Interviewer: This site on a bacterial VapC family toxin, from a type II toxin-antitoxin system, asks a binder to cover aromatic and aliphatic side chains while accommodating both acids and bases.

The target is: MKPVVVVDASVAIKWFVSESPDDGDTEEALDLLRAYRDDRLEFYQPPIWRAEVLAVLSRIVPDKVEQHTWKLLAFDYNEASGSALYLRAVQLSIQLGHHLFDTIYHASALSHPSATLITADEKFRIKAESLGRVLSLKRWREIYS

The starting minibinder, 78 residues long, is: MKSSSSKALKEIVTLFARALAYANEAKKSGKKLSKASRERRKARRDRKRAIFILIFQDDMSDEEYKKLYEKHQEIKKR

Folding the sequences together gives this model.
Amino acid sequence: MKPVVVVDASVAIKWFVSESPDDGDTEEALDLLRAYRDDRLEFYQPPIWRAEVLAVLSRIVPDKVEQHTWKLLAFDYNEASGSALYLRAVQLSIQLGHHLFDTIYHASALSHPSATLITADEKFRIKAESLGRVLSLKRWREIYS
Amino acid sequence: MKSSSSKALKEIVTLFARALAYANEAKKSGKKLSKASRERRKARRDRKRAIFILIFQDDMSDEEYKKLYEKHQEIKKR
């Protein structure tokens, strides 16, 4: 069965603001997107994902964000939803002492039968590690193990 | 210069058009689940490749991006 991944903004922005191919995290993010291109994984995202990515891009590349908006609108993915998603995100926020806008991505993965959150946010990853279903961007290929 | 940008745009349009054709064939296949599944896979593959190419474009006009978005929405409608 094809792996399902959730990505947060820390990963997705690397697709749009790839300043140098020598950035190790940038190459991992590109390879993740190549796996999507090759139909070797699916994305599963919370509803706020596009807005959060665009909020970041508005700050760092305001002269290109309109172009990126069209790209993100065209980017198709399965969407996490429902009361269980939000209740779990709140539970994780309280349990981990971390804000809801990040825990909703982990909750999206946990609400799916087998999805894994891929994140470049090491502080969040460390907090969430013992609960499972989360990997650093550098180790994303472990979804195939 | 424009020929390289035009080449990427042409490739994206071709992939979306082909994805739509496969999606329509999958719909027509009806109860032939294995055929419908193969056609859905081909449609998905072509759509994902088009999106990958699109993400890395940075010299298309807003009008060109809008046209690509609208064509992608046609695929989703079916």

How do they meet?

Designer: The binder's helix 2 lies across the target's hydrophobic F16, L30, L33 and F75 and reaches its acidic D39 and E42. Helix 3 covers the area around target W70. All structures and outcomes here are computed predictions, untested by experiment.

Interviewer: Each step mutates the parent sequence, meaning the best binder so far. Does Q73W reduce its affinity?

Designer: No, predicted affinity stays about level. Q73, in helix 3, only grazes target L73, and tryptophan finds no lasting contact, so its extra surface seems to go unused. Glutamine stays.

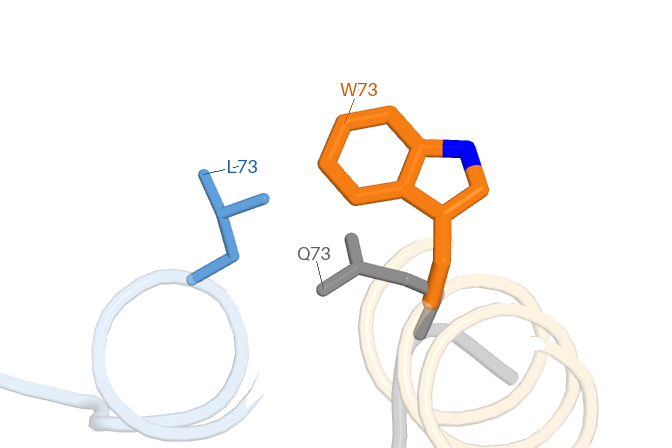
Q73W beside target L73, with the old side chain gray, the new one orange and target residues blue. Only one of the repeated predictions is pictured each time, with dashes for its possible hydrogen bonds; a bond that most other predictions lack is treated as absent in the text.

Interviewer: Does L54M make it bind better?

Designer: Yes, predicted binding goes up. Leucine in helix 2 rests against target K71, while the longer, more flexible methionine also reaches target A74, which may explain the gain. Binder D58 also gains a salt bridge to target K64. L54M joins the parent sequence.

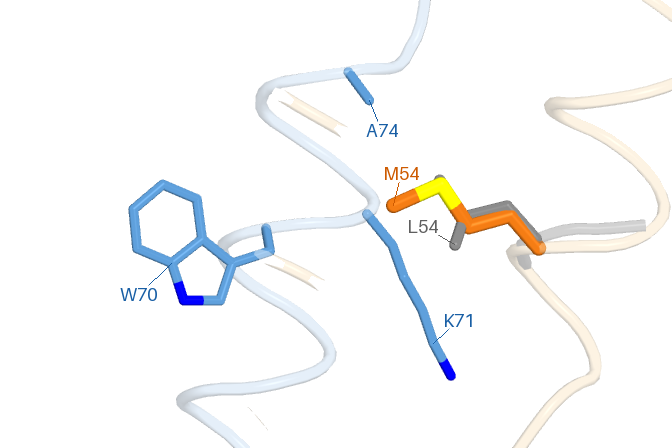
L54M with target W70, K71 and A74.

Interviewer: Is binding lower or higher after Q57K?

Designer: Lower in the prediction, so it is dropped. Either residue in this loop makes a backbone hydrogen bond to target K71. Farther off, binder R44 loses its salt bridge to target E42, but the local contacts don't explain the decline.

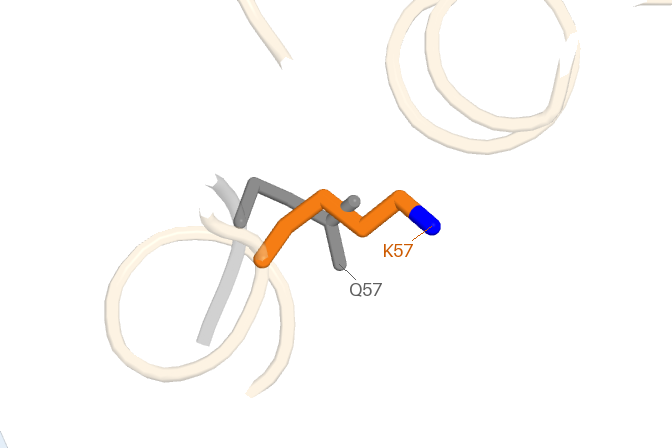
Q57K, with no target residue near enough to draw.

Interviewer: Do R44M and Y69P together reduce affinity?

Designer: Yes, predicted affinity falls sharply, and no reliable pose emerges. Methionine cannot keep R44's salt bridges from helix 2 to target D39 and E42. Proline removes a ring lying against target W70, L73 and A74, and may distort helix 3. Either could be responsible, and neither is kept.

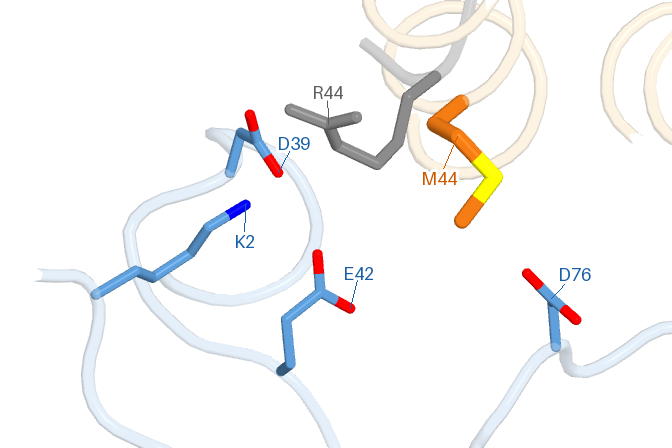
R44M with target K2, D39, E42 and D76.

Interviewer: Do R47E and Y65N improve binding?

Designer: No, modelled binding stays about the same, and the parent sequence stands. In helix 2, R47's salt bridge to target D76 gives way to neighbouring negative charges. In helix 3, asparagine still touches target Q67 and W70 but loses the tyrosine's hydrogen bond to Q67 and contact with K71. New contacts elsewhere, including binder H72 against target A74, may compensate.

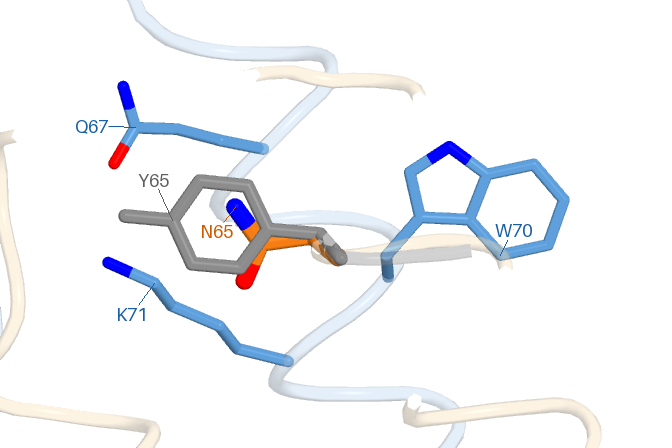
Y65N with target Q67, W70 and K71.

Interviewer: Is binding lower or higher after K48E?

Designer: Far lower, by prediction, with no dependable placement of the binder. K48, in helix 2, forms salt bridges to target D39 and E42 and a hydrogen bond to the backbone of target L41. Glutamate would probably repel those acids. Lysine stays.

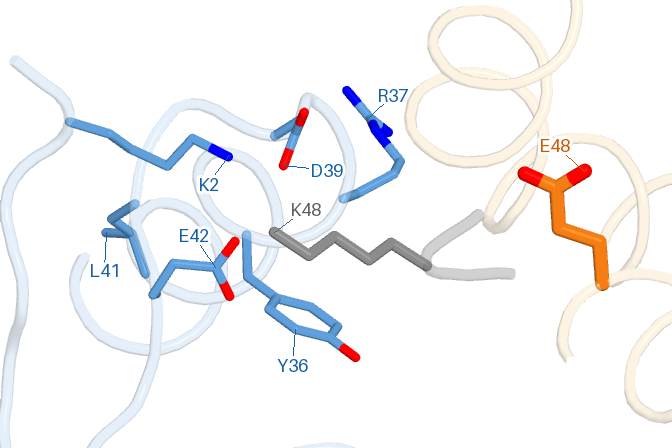
K48E laid onto the parent's pose, near target Y36, D39, L41 and E42.

Interviewer: Does F56P with Y69I reduce affinity?

Designer: Yes, the computed drop is large and the pose uncertain, so both are discarded. F56 in helix 2 covers target L30 and L33, and Y69 covers target W70, L73 and A74. Losing either ring could matter, as could proline's constraint on the backbone.

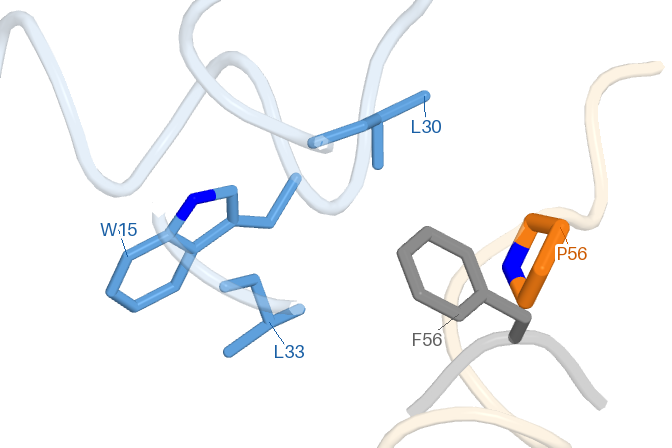
F56P with target W15, L30 and L33.

Interviewer: Does K48R make it bind better?

Designer: No, expected binding is about the same. Arginine keeps the salt bridges to target D39 and E42, while the hydrogen bond moves from the target's L41 backbone to its Y36 backbone. Positive charge appears to be what counts. The parent sequence keeps lysine.

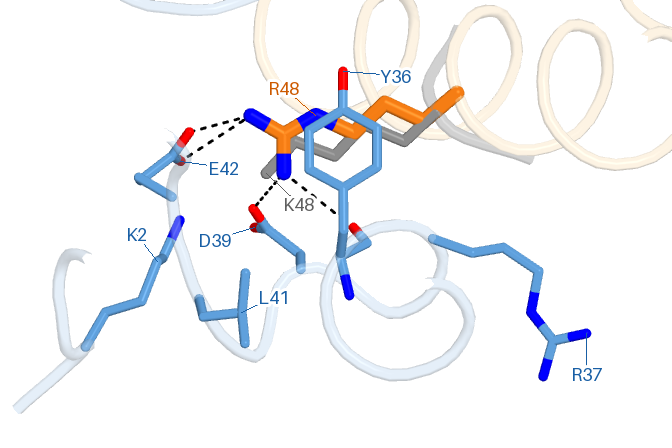
K48R with target Y36, R37, D39, L41 and E42.

Interviewer: Is binding lower or higher with I55L and Y69F?

Designer: Much lower in the prediction, so neither is kept. Leucine in helix 2 still meets target F16, L33 and F75, and phenylalanine retains the tyrosine's partners. However, binder F52 loses target L30, and binder M54 loses target K71. Leucine's different branching might shift its neighbours, but this step cannot separate that from the missing tyrosine hydroxyl.

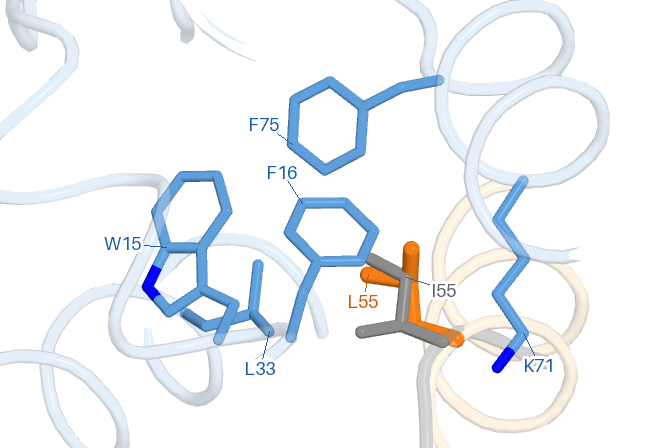
I55L with target W15, F16, L33, K71 and F75.

Interviewer: Does R41K reduce affinity?

Designer: No, it leaves predicted affinity about as it is. Both side chains are positive, and from this helix 2 position both merely brush target D39. Arginine stays.

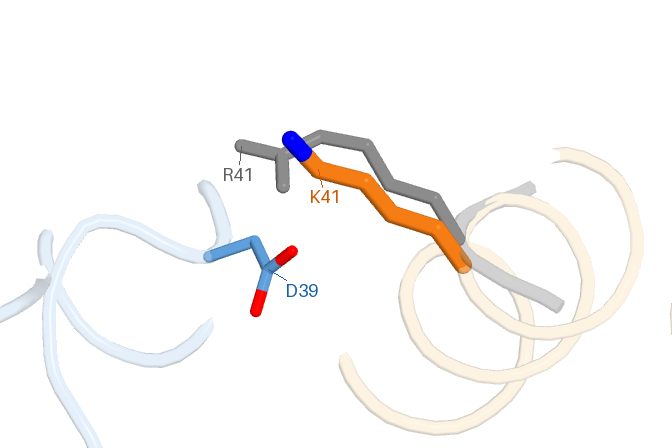
R41K beside target D39.

Interviewer: Do R44P and Y69H improve binding?

Designer: No, the variant is predicted to bind worse and is set aside. Proline gives up the salt bridges to target D39 and E42. The smaller histidine ring keeps target W70 but loses L73 and A74. Both losses plausibly contribute.

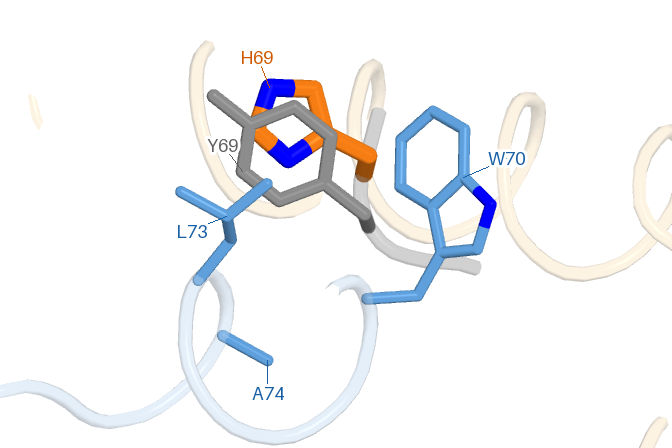
Y69H with target W70, L73 and A74.

Interviewer: Is binding lower or higher after R47K and K48V?

Designer: Far lower as modelled, with no trustworthy pose, so both are dropped. Lysine at 47 could in principle still pair with target D76, whereas valine at 48 has no charge for target D39 and E42. Alongside K48E, that makes K48V the likelier cause, though it isn't isolated.

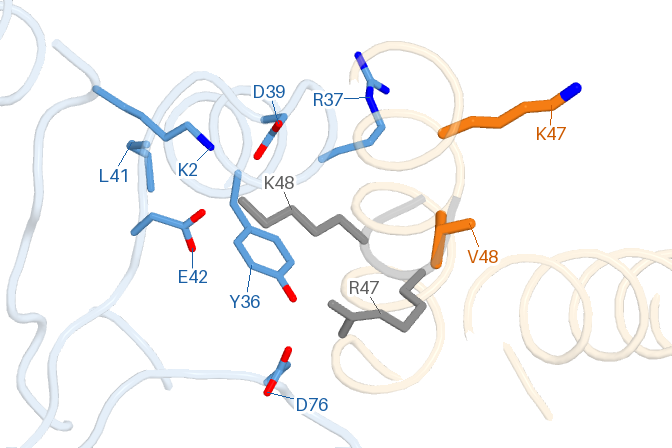
K48V and R47K laid onto the parent's pose, near target D39, E42 and D76.

Interviewer: Does I55K reduce affinity?

Designer: Yes, predicted affinity drops steeply, and the binder finds no convincing position. I55 sits against target F16, L33 and F75, where lysine would probably have to bury its charge among nonpolar groups. The mutation is rejected.

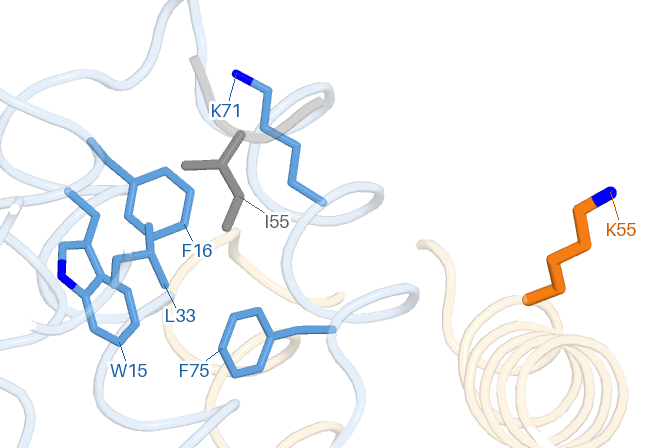
I55K laid onto the parent's pose, near target F16, L33 and F75.

Interviewer: Do F52N and I55V make it bind better?

Designer: No, computed binding is far worse and the pose unresolved. F52, in helix 2, spreads across target L30, L33, R34 and R37, a surface that small, polar asparagine is unlikely to cover. Valine also trims position 55, so the blame cannot be divided. Neither carries forward.

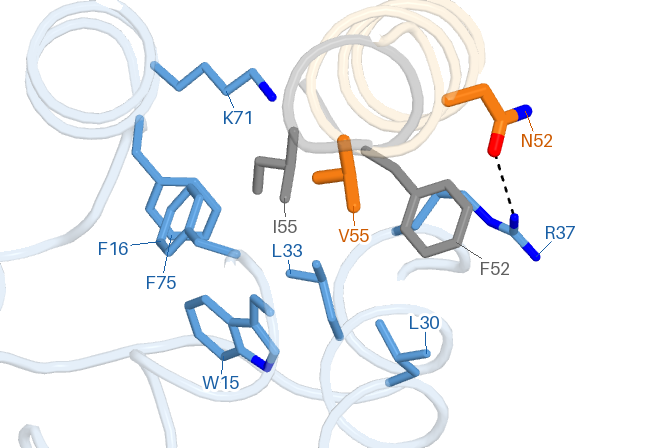
I55V and F52N with target F16, L30, L33, R37 and F75.

Interviewer: Is binding lower or higher after D62A and Y65L?

Designer: Higher, by prediction. In helix 3, alanine keeps D62's contact with target E66 without placing one acid beside another. Leucine still lies against target Q67, W70 and K71, though the hydrogen bond to Q67 goes. Relief of repulsion is a plausible reason, but either mutation could contribute. Both join the parent sequence.

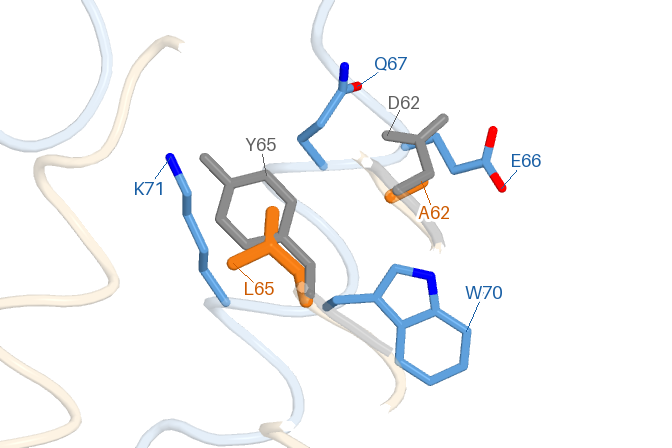
Y65L and D62A with target E66, Q67, W70 and K71.

Interviewer: Does D58E reduce affinity?

Designer: No, expected affinity hardly moves. This loop position now makes a backbone hydrogen bond to target K64 with either acid, so the extra length seems to add nothing. Aspartate stays.

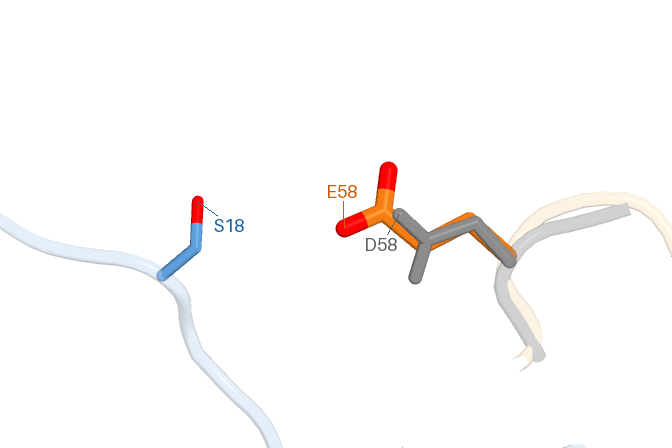
D58E near target S18.

Interviewer: Do I51V and I55T improve binding?

Designer: Yes, modelled binding goes up, and both enter the parent sequence. Valine in helix 2 retains target A74 and F75. Threonine keeps target F16 and the backbone hydrogen bond to K71, but loses W15, L33 and F75, so local packing doesn't explain the gain. Elsewhere, binder K48 and H72 gain hydrogen bonds to the backbones of target Y36 and A74, respectively. Perhaps the smaller side chains let the helices settle differently.

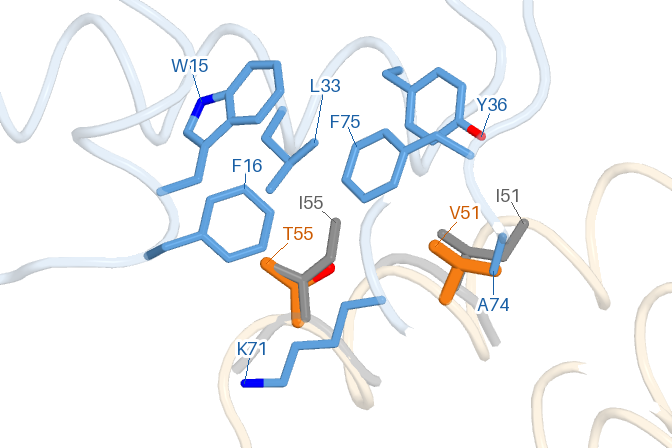
I55T and I51V with target W15, F16, L33, K71, A74 and F75.

Interviewer: On this parent sequence, is binding lower or higher after K48R?

Designer: Neither; the prediction is essentially the same. Both residues bond to the target's Y36 backbone and pair with its D39 and E42, although arginine also comes near the positive target K2. Lysine stays again.

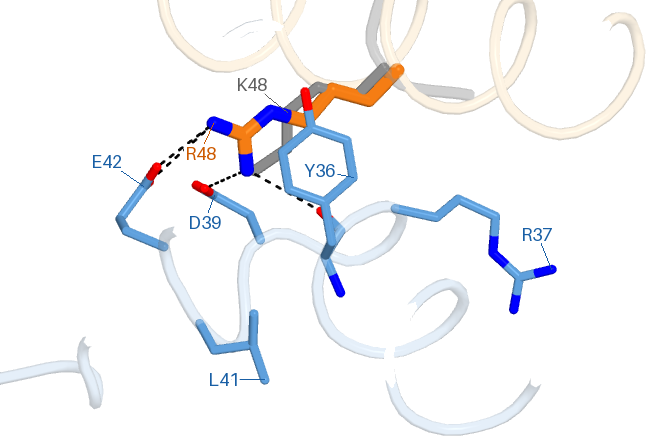
K48R with target Y36, D39 and E42.

Interviewer: Does R41A reduce affinity?

Designer: Yes, it is predicted to, so arginine stays. Neither residue has a lasting target contact, and the shifts around binder K48 and M54 offer no clear explanation. Since lysine is tolerated earlier, longer-range attraction to the target's acids is one possibility.

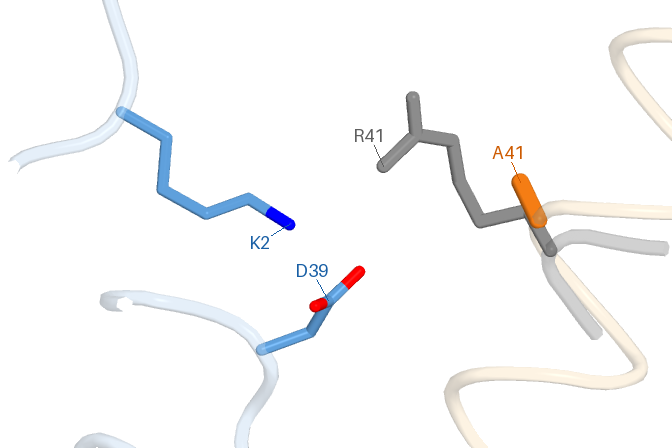
R41A with target K2 and D39.

Interviewer: Which design comes out best overall?

Designer: The one carrying I51V, L54M, I55T, D62A and Y65L. It is predicted to bind far better than the start, with a confidently modelled interface.

Its sequence is: MKSSSSKALKEIVTLFARALAYANEAKKSGKKLSKASRERRKARRDRKRAVFIMTFQDDMSAEELKKLYEKHQEIKKR

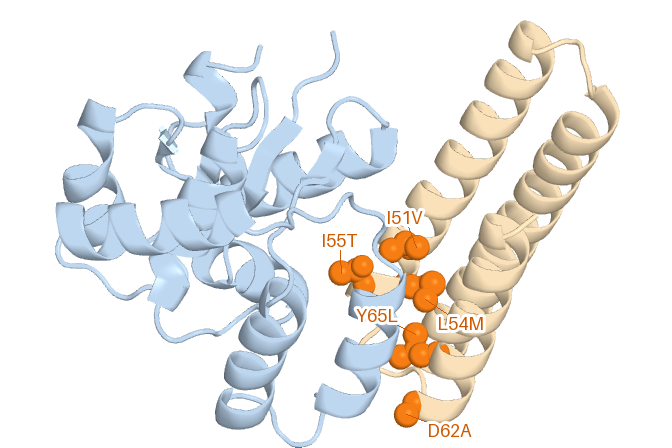
The whole final complex, with the target pale blue, the binder pale orange and side chains that differ from the start as orange spheres.

Interviewer: What does this target want from a binder?

Designer: The predictions favor positive charge facing target D39 and E42: lysine or arginine at binder position 48, with R44 alongside and a basic residue at 41. They favor keeping the rings of binder F52 and F56 over target L30 and L33, and binder Y69 against target W70, L73 and A74, although the evidence for these rings and for R44 comes only from paired mutations.

On the binder, they also favor methionine at 54, the small branched pair V51 and T55, and the uncharged pair A62 and L65, which faces target E66, Q67 and W70. They argue against an acid at 48, lysine at 55 or 57, and alanine at 41. Every variant with a new proline also fares worse, always alongside another mutation. Even the mild-looking I55L with Y69F is strongly disfavored, suggesting that a side chain's exact structure matters here as well as its chemical class.